# Fitting a nanobody to a helix and loop surface of flavodoxin

This site on a bacterial flavodoxin mixes several kinds of chemistry. Hydrophobic side chains, which tend to favor burial, lie among charged residues and exposed loop backbone, which need water or a polar partner. A binder has to cover the former without stranding the latter.

The target sequence: MKNIAIFYASSTGNTKAIAEQLSKNLDGIKEYNIKLTGCEYMRDYENLILGISTWEDGKMQEDWEKSWEEFSRIDFKNKKVAIFGLGNQKKYKNNFLDAMGKLYKQLIKANAQVIGFTSTIGYEFEKSEAVIENSFVGLALDLENKEDNLKKIEEWTTILKREFK

The starting nanobody: EVQLVESGGGLVQAGGSLRLSCAASGSISRFQLMGWYRQAPGKQRVVVASITGVGTKQYSNSVKGRFTISRDNAKNTVYLQMNSLKPEDTAVYYCWLITYNPKYYWGQGTQVTVSS

The predicted pose of the binder on its target:
Amino acid sequence: MKNIAIFYASSTGNTKAIAEQLSKNLDGIKEYNIKLTGCEYMRDYENLILGISTWEDGKMQEDWEKSWEEFSRIDFKNKKVAIFGLGNQKKYKNNFLDAMGKLYKQLIKANAQVIGFTSTIGYEFEKSEAVIENSFVGLALDLENKEDNLKKIEEWTTILKREFK
Amino acid sequence: EVQLVESGGGLVQAGGSLRLSCAASGSISRFQLMGWYRQAPGKQRVVVASITGVGTKQYSNSVKGRFTISRDNAKNTVYLQMNSLKPEDTAVYYCWLITYNPKYYWGQGTQVTVSS
């Protein structure tokens, strides 16, 4: 398997559980909780998965916010990056996954090759900063649909195994 | 630069079929995601079908079972087979894709009109 790692932050454990499932599906790749390690280890990997939850009216998860300046100093040139976001499309329908959108914008500014765009089909949100034109910039997961999330994770990792070469 | 050209639209009676084609001009090696959306007058666009680079297909509930998305990589063409058409399928249909840059491209659209 390629030089791949997952970087995430989690307040309630839901994002951590997703990272664990992704790691399992990708043959046990390394997981980093940025609250504990910061962002420095991101420089060591050619292929990265970044995970972030959106809180309230589009607020970024707090550990990501605390690490944002460190993250913003990383140059992602020649790196492939896939993003997953966790939110609640029913409760926060005008801000669904806005934090994933913010990650995407910084990654593009930092020269990353962002992969893993997914379809908006089957979602009922009204507005999202993680949507560009007709697609999500990453894997869009809904806190209140855990069984559907597992299916989406499986399909997404099949794509990532092919594209992380 | 990629250009997308849709074709195959037209007027059809309810219950009929149409096949839309979306040809990509220019050289692109791979797409990460592609699909079709439609927009009826005065309404917001709706993504109706998508296909991933590995061939996974998704359909909106309004078209599932009636529409089939497919692609021919040798021709750089995406198709939308539309069966059992209904008046509510009347819209301009646009194809779109995202490359691995990433970069987003879309076509000019093709009109589909379904009469009762």

Residues are numbered sequentially along each chain, not by an antibody scheme. All structures and binding effects here are predicted by computer; none was measured in a laboratory. Each variant is built on, and compared with, the best design so far, called the working design.

## 1. P102W

The binder's Pro102, in CDR3, rests against the target's Ile108 and Phe117. With tryptophan there, predicted affinity decreases sharply. The new ring keeps Ile108 but loses Phe117, and the binder's Tyr100 loses its backbone hydrogen bond to target Gln113. The bulk may displace the loop.

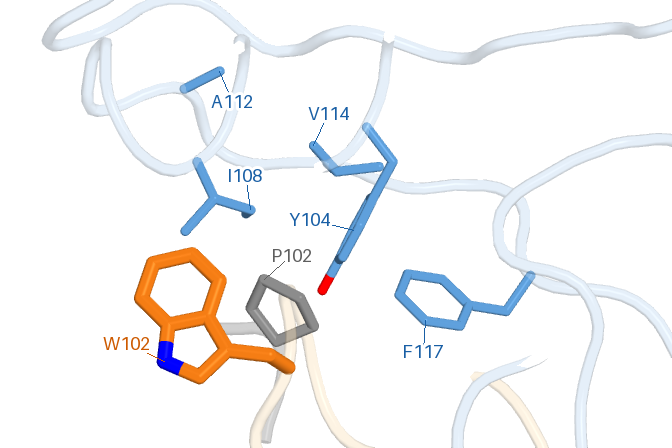
P102W near target Ile108 and Phe117, with the old side chain gray, the new one orange and target residues blue. Dashes in these pictures mark polar contacts in a single prediction; only those that persist from model to model count as bonds in the text.

## 2. I98M

Ile98 of CDR3 leans on the target's Phe117. The methionine variant is a far poorer predicted binder. Met98 still reaches Phe117, but the binder's Tyr100 and Pro102 lose target Gln113 and Ile108, respectively. A longer, unbranched chain may support CDR3 less well.

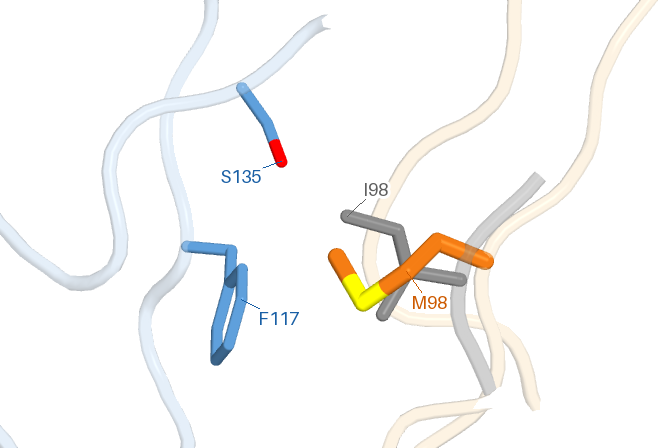
I98M beside target Phe117 and Ser135.

## 3. G53E/I98Q

The backbone of the binder's Gly53, in CDR2, hydrogen-bonds to target Arg162, while Ile98 touches target Phe117. Together these swaps are predicted to be very harmful. No reliable binding arrangement emerges. A polar amide may suit Phe117 poorly, but the effects cannot be separated.

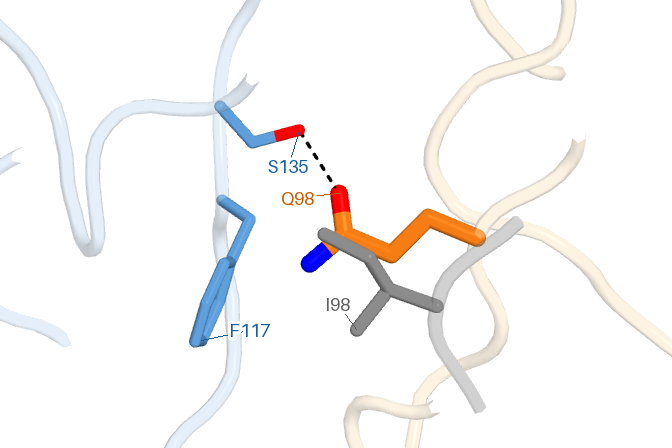
I98Q beside target Phe117 and Ser135.

## 4. L33Q/Y104K

Leu33 of CDR1 covers the target's Phe117 and Thr118. Tyr104 of CDR3 lies against target Glu133 and Asn134, hydrogen-bonding to the latter. Predicted affinity decreases steeply, and the nanobody cannot be placed with confidence. Either swap could remove needed nonpolar surface.

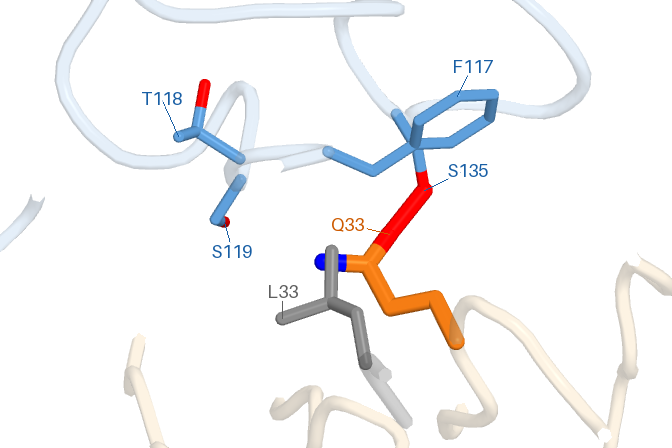
L33Q near target Phe117, Thr118 and Ser119.

## 5. P102I

Isoleucine replaces the binder's proline beside target Ile108 and Phe117. This variant is a poorer predicted binder. Ile102 retains only Phe117, suggesting that hydrophobicity alone does not reproduce proline's fit.

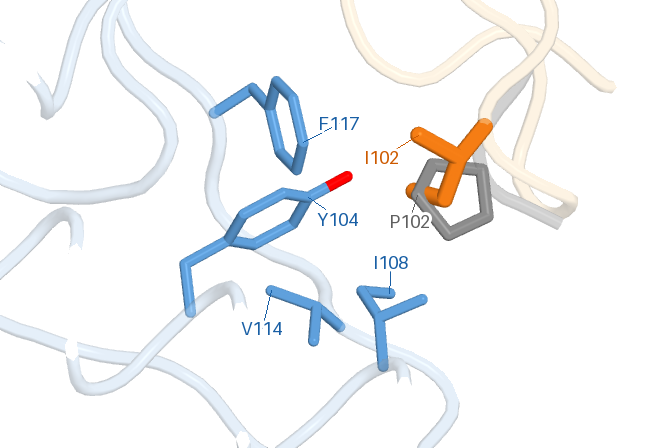
P102I near target Ile108, Val114 and Phe117.

## 6. L33F

Here the binder's Leu33, which meets target Phe117 and Thr118, becomes aromatic. The swap is predicted to be harmful. Phe33 keeps Thr118 but trades Phe117 for the target's Ser119 and Ser135, probably less rewarding neighbors for a nonpolar ring.

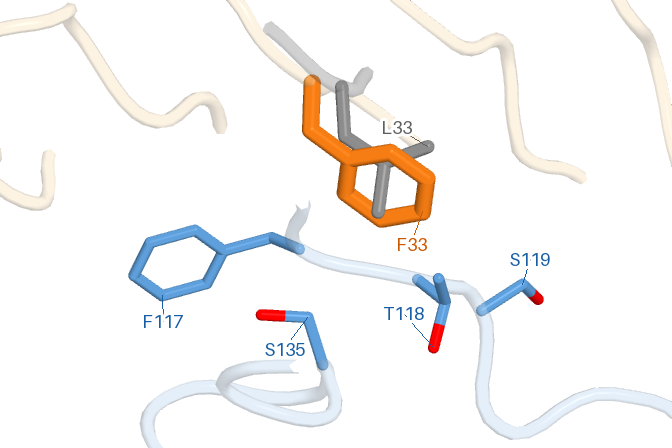
L33F among target Phe117, Thr118, Ser119 and Ser135.

## 7. Y104E

The binder's Tyr104, next to target Glu133 and Asn134, becomes glutamate. Predicted affinity decreases greatly. Glu104 touches target Ile132 and brings its negative charge close to Glu133, while the binder's framework Arg45 loses its salt bridge to Glu133 and hydrogen bond to Asn134. Repulsion and the missing ring may both contribute.

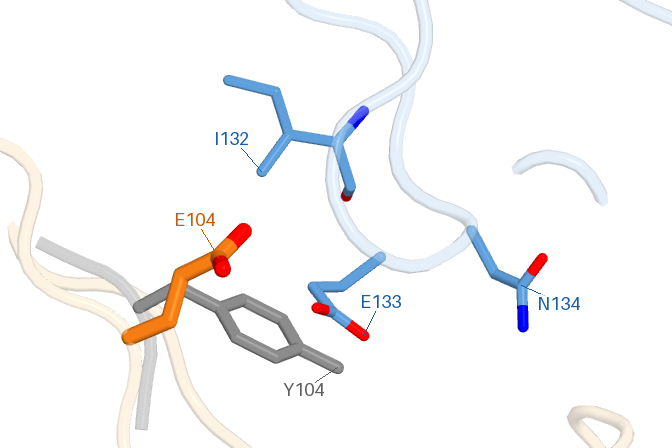
Y104E beside target Ile132, Glu133 and Asn134.

## 8. S50T/P102I

The binder's Ser50 hydrogen-bonds to target Ser119, and Pro102 touches target Ile108 and Phe117. The pair is predicted to be roughly harmless, and the working design stays. Thr50 keeps the bond and nestles against Ser119, while Ile102 meets target Val114 and Phe117. Since P102I alone is unfavorable, threonine may compensate, although the binder's Arg30 and Arg45 lose their salt bridges.

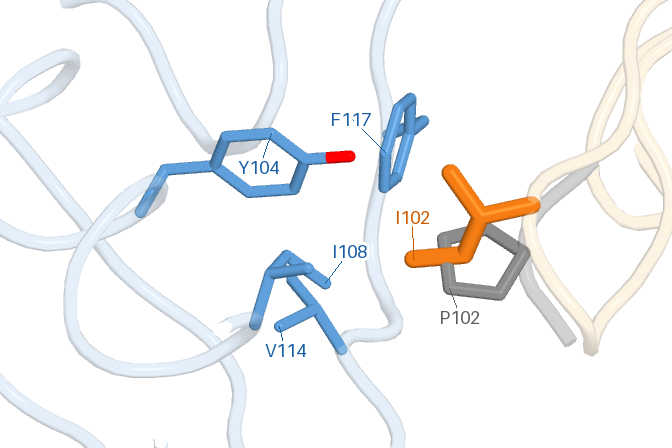
P102I near target Val114 and Phe117.

## 9. R30E/Y104D

The binder's Arg30 forms a salt bridge with target Glu163 but sits near the like-charged Arg162; its Tyr104 adjoins target Glu133 and Asn134. The result is a poorer predicted binder. Asp104 hydrogen-bonds to both of those neighbors, yet each new acid lies near a target acid, Glu30 by Glu163 and Asp104 by Glu133. Repulsion is a plausible cost.

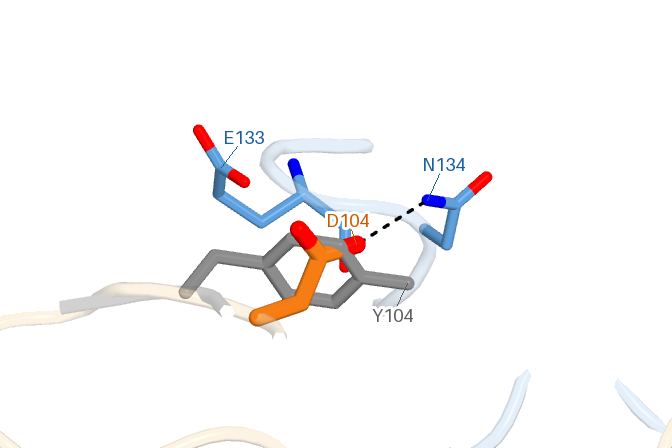
Y104D beside target Glu133 and Asn134.

## 10. T56Y/P102F

Thr56 of CDR2 only grazes target Glu155, while the binder's Pro102 meets target Ile108 and Phe117. Predicted affinity decreases. Tyr56 reaches the target's Glu155 and Thr158, and Phe102 adds the target's own Tyr104 to proline's partners. However, the binder's Tyr100 loses its bond to target Gln113, so the extra coverage may disturb CDR3.

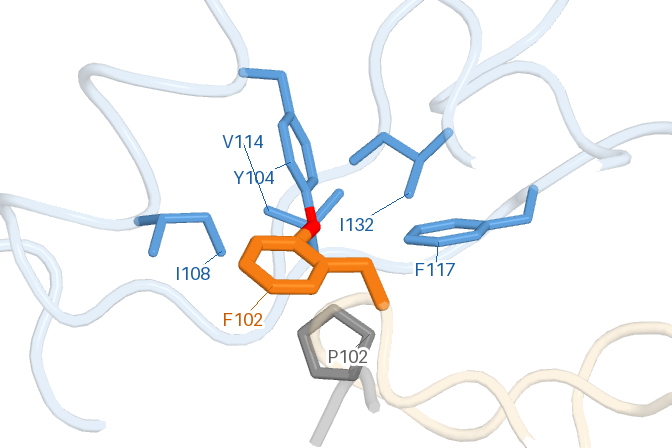
P102F among target Tyr104, Ile108 and Phe117.

## 11. T56R/Y104H

These swaps replace the binder's Thr56, at the fringe of target Glu155, and its Tyr104, against target Glu133 and Asn134. They are predicted to be strongly harmful. Arg56 touches Glu155 without a salt bridge. His104 meets target Phe117 and Glu133 and bonds to the Ile132 backbone, but the binder's Arg45 and Trp96 lose their hold on this target loop, which may outweigh the gains.

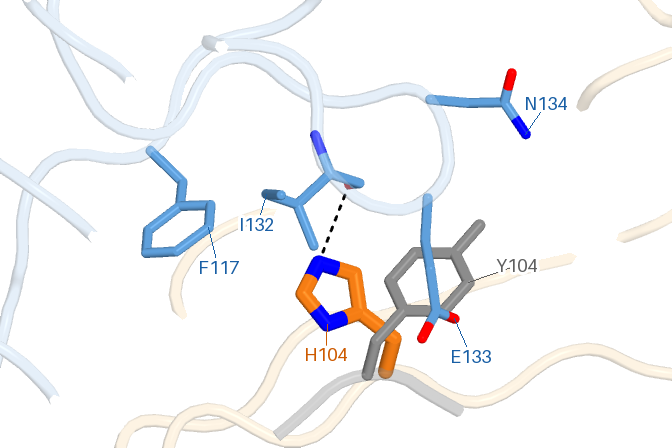
Y104H near target Phe117, Ile132, Glu133 and Asn134.

## 12. Y104Q

Neutral glutamine replaces the binder's tyrosine at target Glu133 and Asn134. This is a much poorer predicted binder. Gln104 hydrogen-bonds to the target's Ile132 backbone, but the binder's Arg45 again loses both partners. Charge repulsion therefore seems insufficient to explain Y104E; a large, mostly nonpolar ring may matter here.

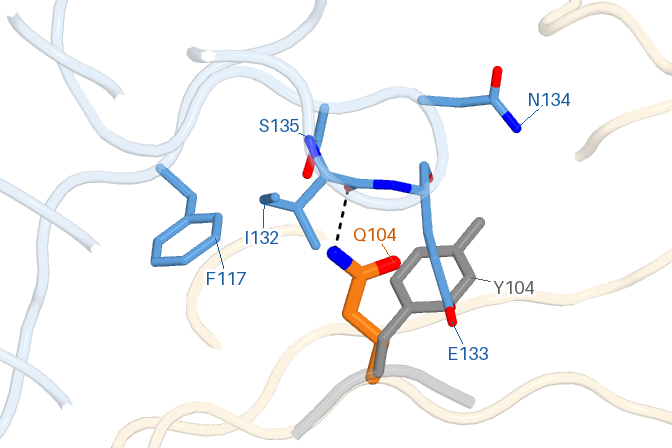
Y104Q near target Ile132, Glu133 and Asn134.

## 13. V54F/W96F

Val54 of CDR2 sits against the target's helical Ile159 and Arg162, and Trp96 of CDR3 covers target Asn134. Predicted affinity decreases substantially. Phe54 extends to target Glu163, whereas Phe96 makes no lasting contact. Losing tryptophan's reach is a possible cause, as is crowding at the helix.

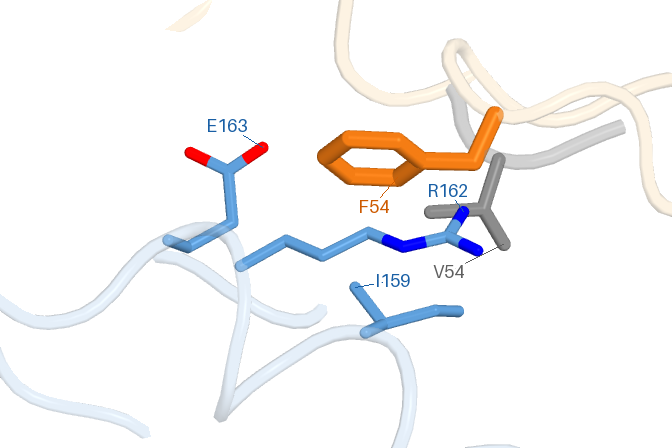
V54F against target Ile159, Arg162 and Glu163.

## 14. Q58E/Y100L

The binder's Gln58 brushes target Ser119, Ile121 and Glu155. Its Tyr100 touches target Ile115 and hydrogen-bonds to Glu163 and, through its backbone, Gln113. Predicted affinity is essentially unchanged, so the working design stands. Glu58 contacts Ile121 but approaches the like-charged Glu155, and Leu100 keeps only the backbone bond. That bond may matter more than the ring, unless the swaps offset each other.

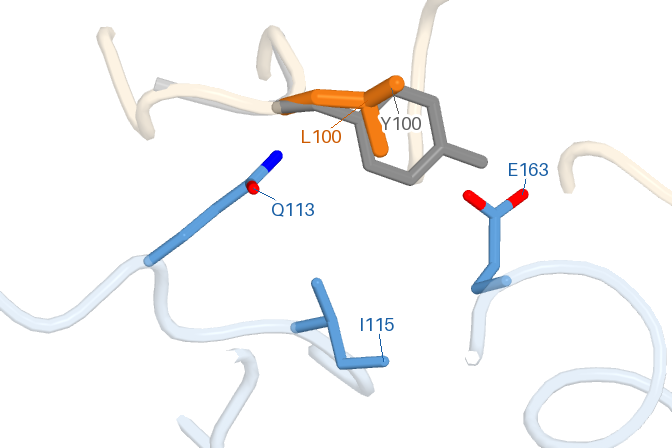
Y100L near target Gln113, Ile115 and Glu163.

## 15. V54I

The binder's Val54, against target Ile159 and Arg162, gains one carbon. Predicted affinity increases, and this variant becomes the working design. Ile54 keeps both contacts and adds target Thr158, while the binder's Gln58 now bonds to target Ser119 and touches Ile121. The slightly longer branch probably fills spare room along the helix.

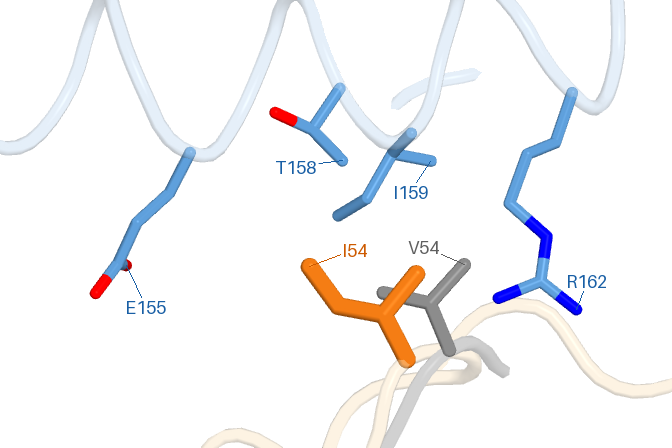
V54I against target Thr158, Ile159 and Arg162.

## 16. G53S

In this working design, the binder's Gly53 hardly engages target Arg162. Serine is predicted to be helpful and is carried forward with V54I. Ser53 hydrogen-bonds to Arg162 through its backbone, as glycine did at the start. Being less flexible, it may steady CDR2.

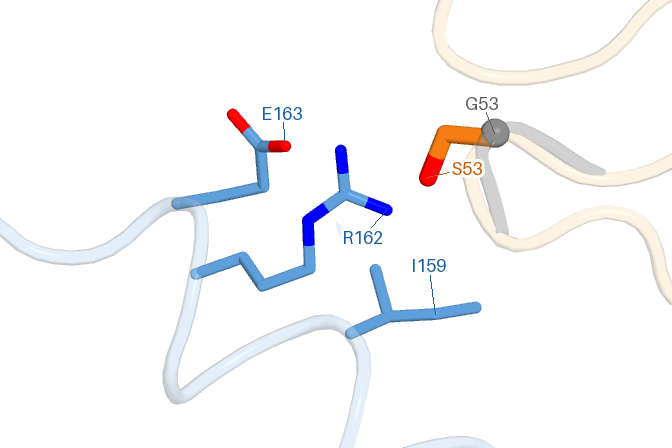
G53S near target Ile159, Arg162 and Glu163.

## 17. I98V/Y104F

The binder's Ile98 touches target Phe117, and its Tyr104 by now rests only on target Glu133. The variant is a better predicted binder, and both swaps are kept. Val98 holds on to Phe117, Phe104 spans target Phe117, Ile132 and Glu133, and the binder's Trp96 gains target Ser135. A smaller branch and a ring without its hydroxyl may fit together more snugly, though neither swap is tried alone.

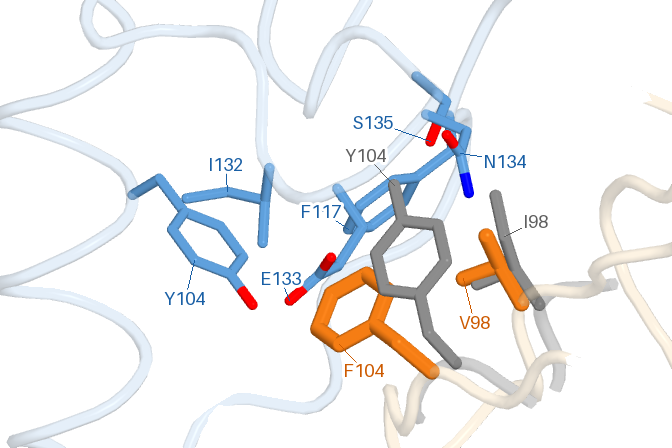
Y104F and I98V near target Phe117, Ile132 and Glu133.

## What the target wants

The best design carries G53S/V54I/I98V/Y104F and is a far better predicted binder than the starting nanobody.

Its sequence: EVQLVESGGGLVQAGGSLRLSCAASGSISRFQLMGWYRQAPGKQRVVVASITSIGTKQYSNSVKGRFTISRDNAKNTVYLQMNSLKPEDTAVYYCWLVTYNPKFYWGQGTQVTVSS

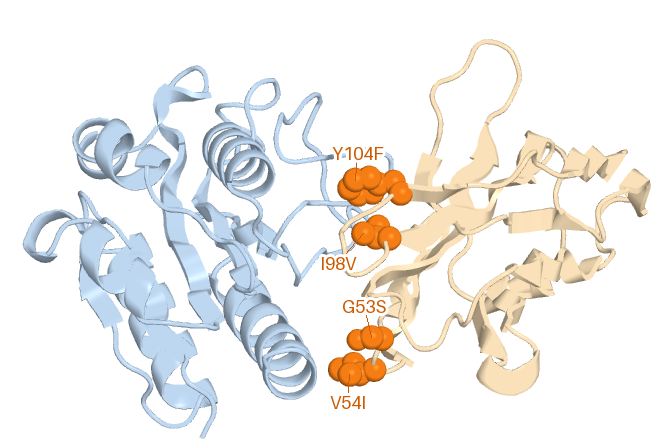
The final complex, with the target pale blue, the binder pale orange and the changed side chains as orange spheres.

The predictions favor a close nonpolar fit around the target's Phe117: leucine at binder position 33, a compact branched residue at 98, proline at 102 and a benzene ring at 104. The binder's Gln32 and Tyr100 add hydrogen bonds along the same target loop, although Gln32 is never varied.

At the target's Glu133 and Asn134, the favored designs keep the binder's Arg45 as a polar partner, with Tyr37, Val47 and Trp96 providing cover. Along the helix bearing target Ile159 and Arg162, they prefer serine at binder position 53 and isoleucine at 54. The Ser53 bond, like Arg30's salt bridge, is not a steady feature of the final model.

The predictions argue against bulky rings at binder positions 33 and 102, long side chains at 98, and charged or strongly polar replacements at 104. Added contacts often accompany lower predicted affinity when existing ones are displaced, so this surface appears to favor small adjustments that preserve the surrounding fit.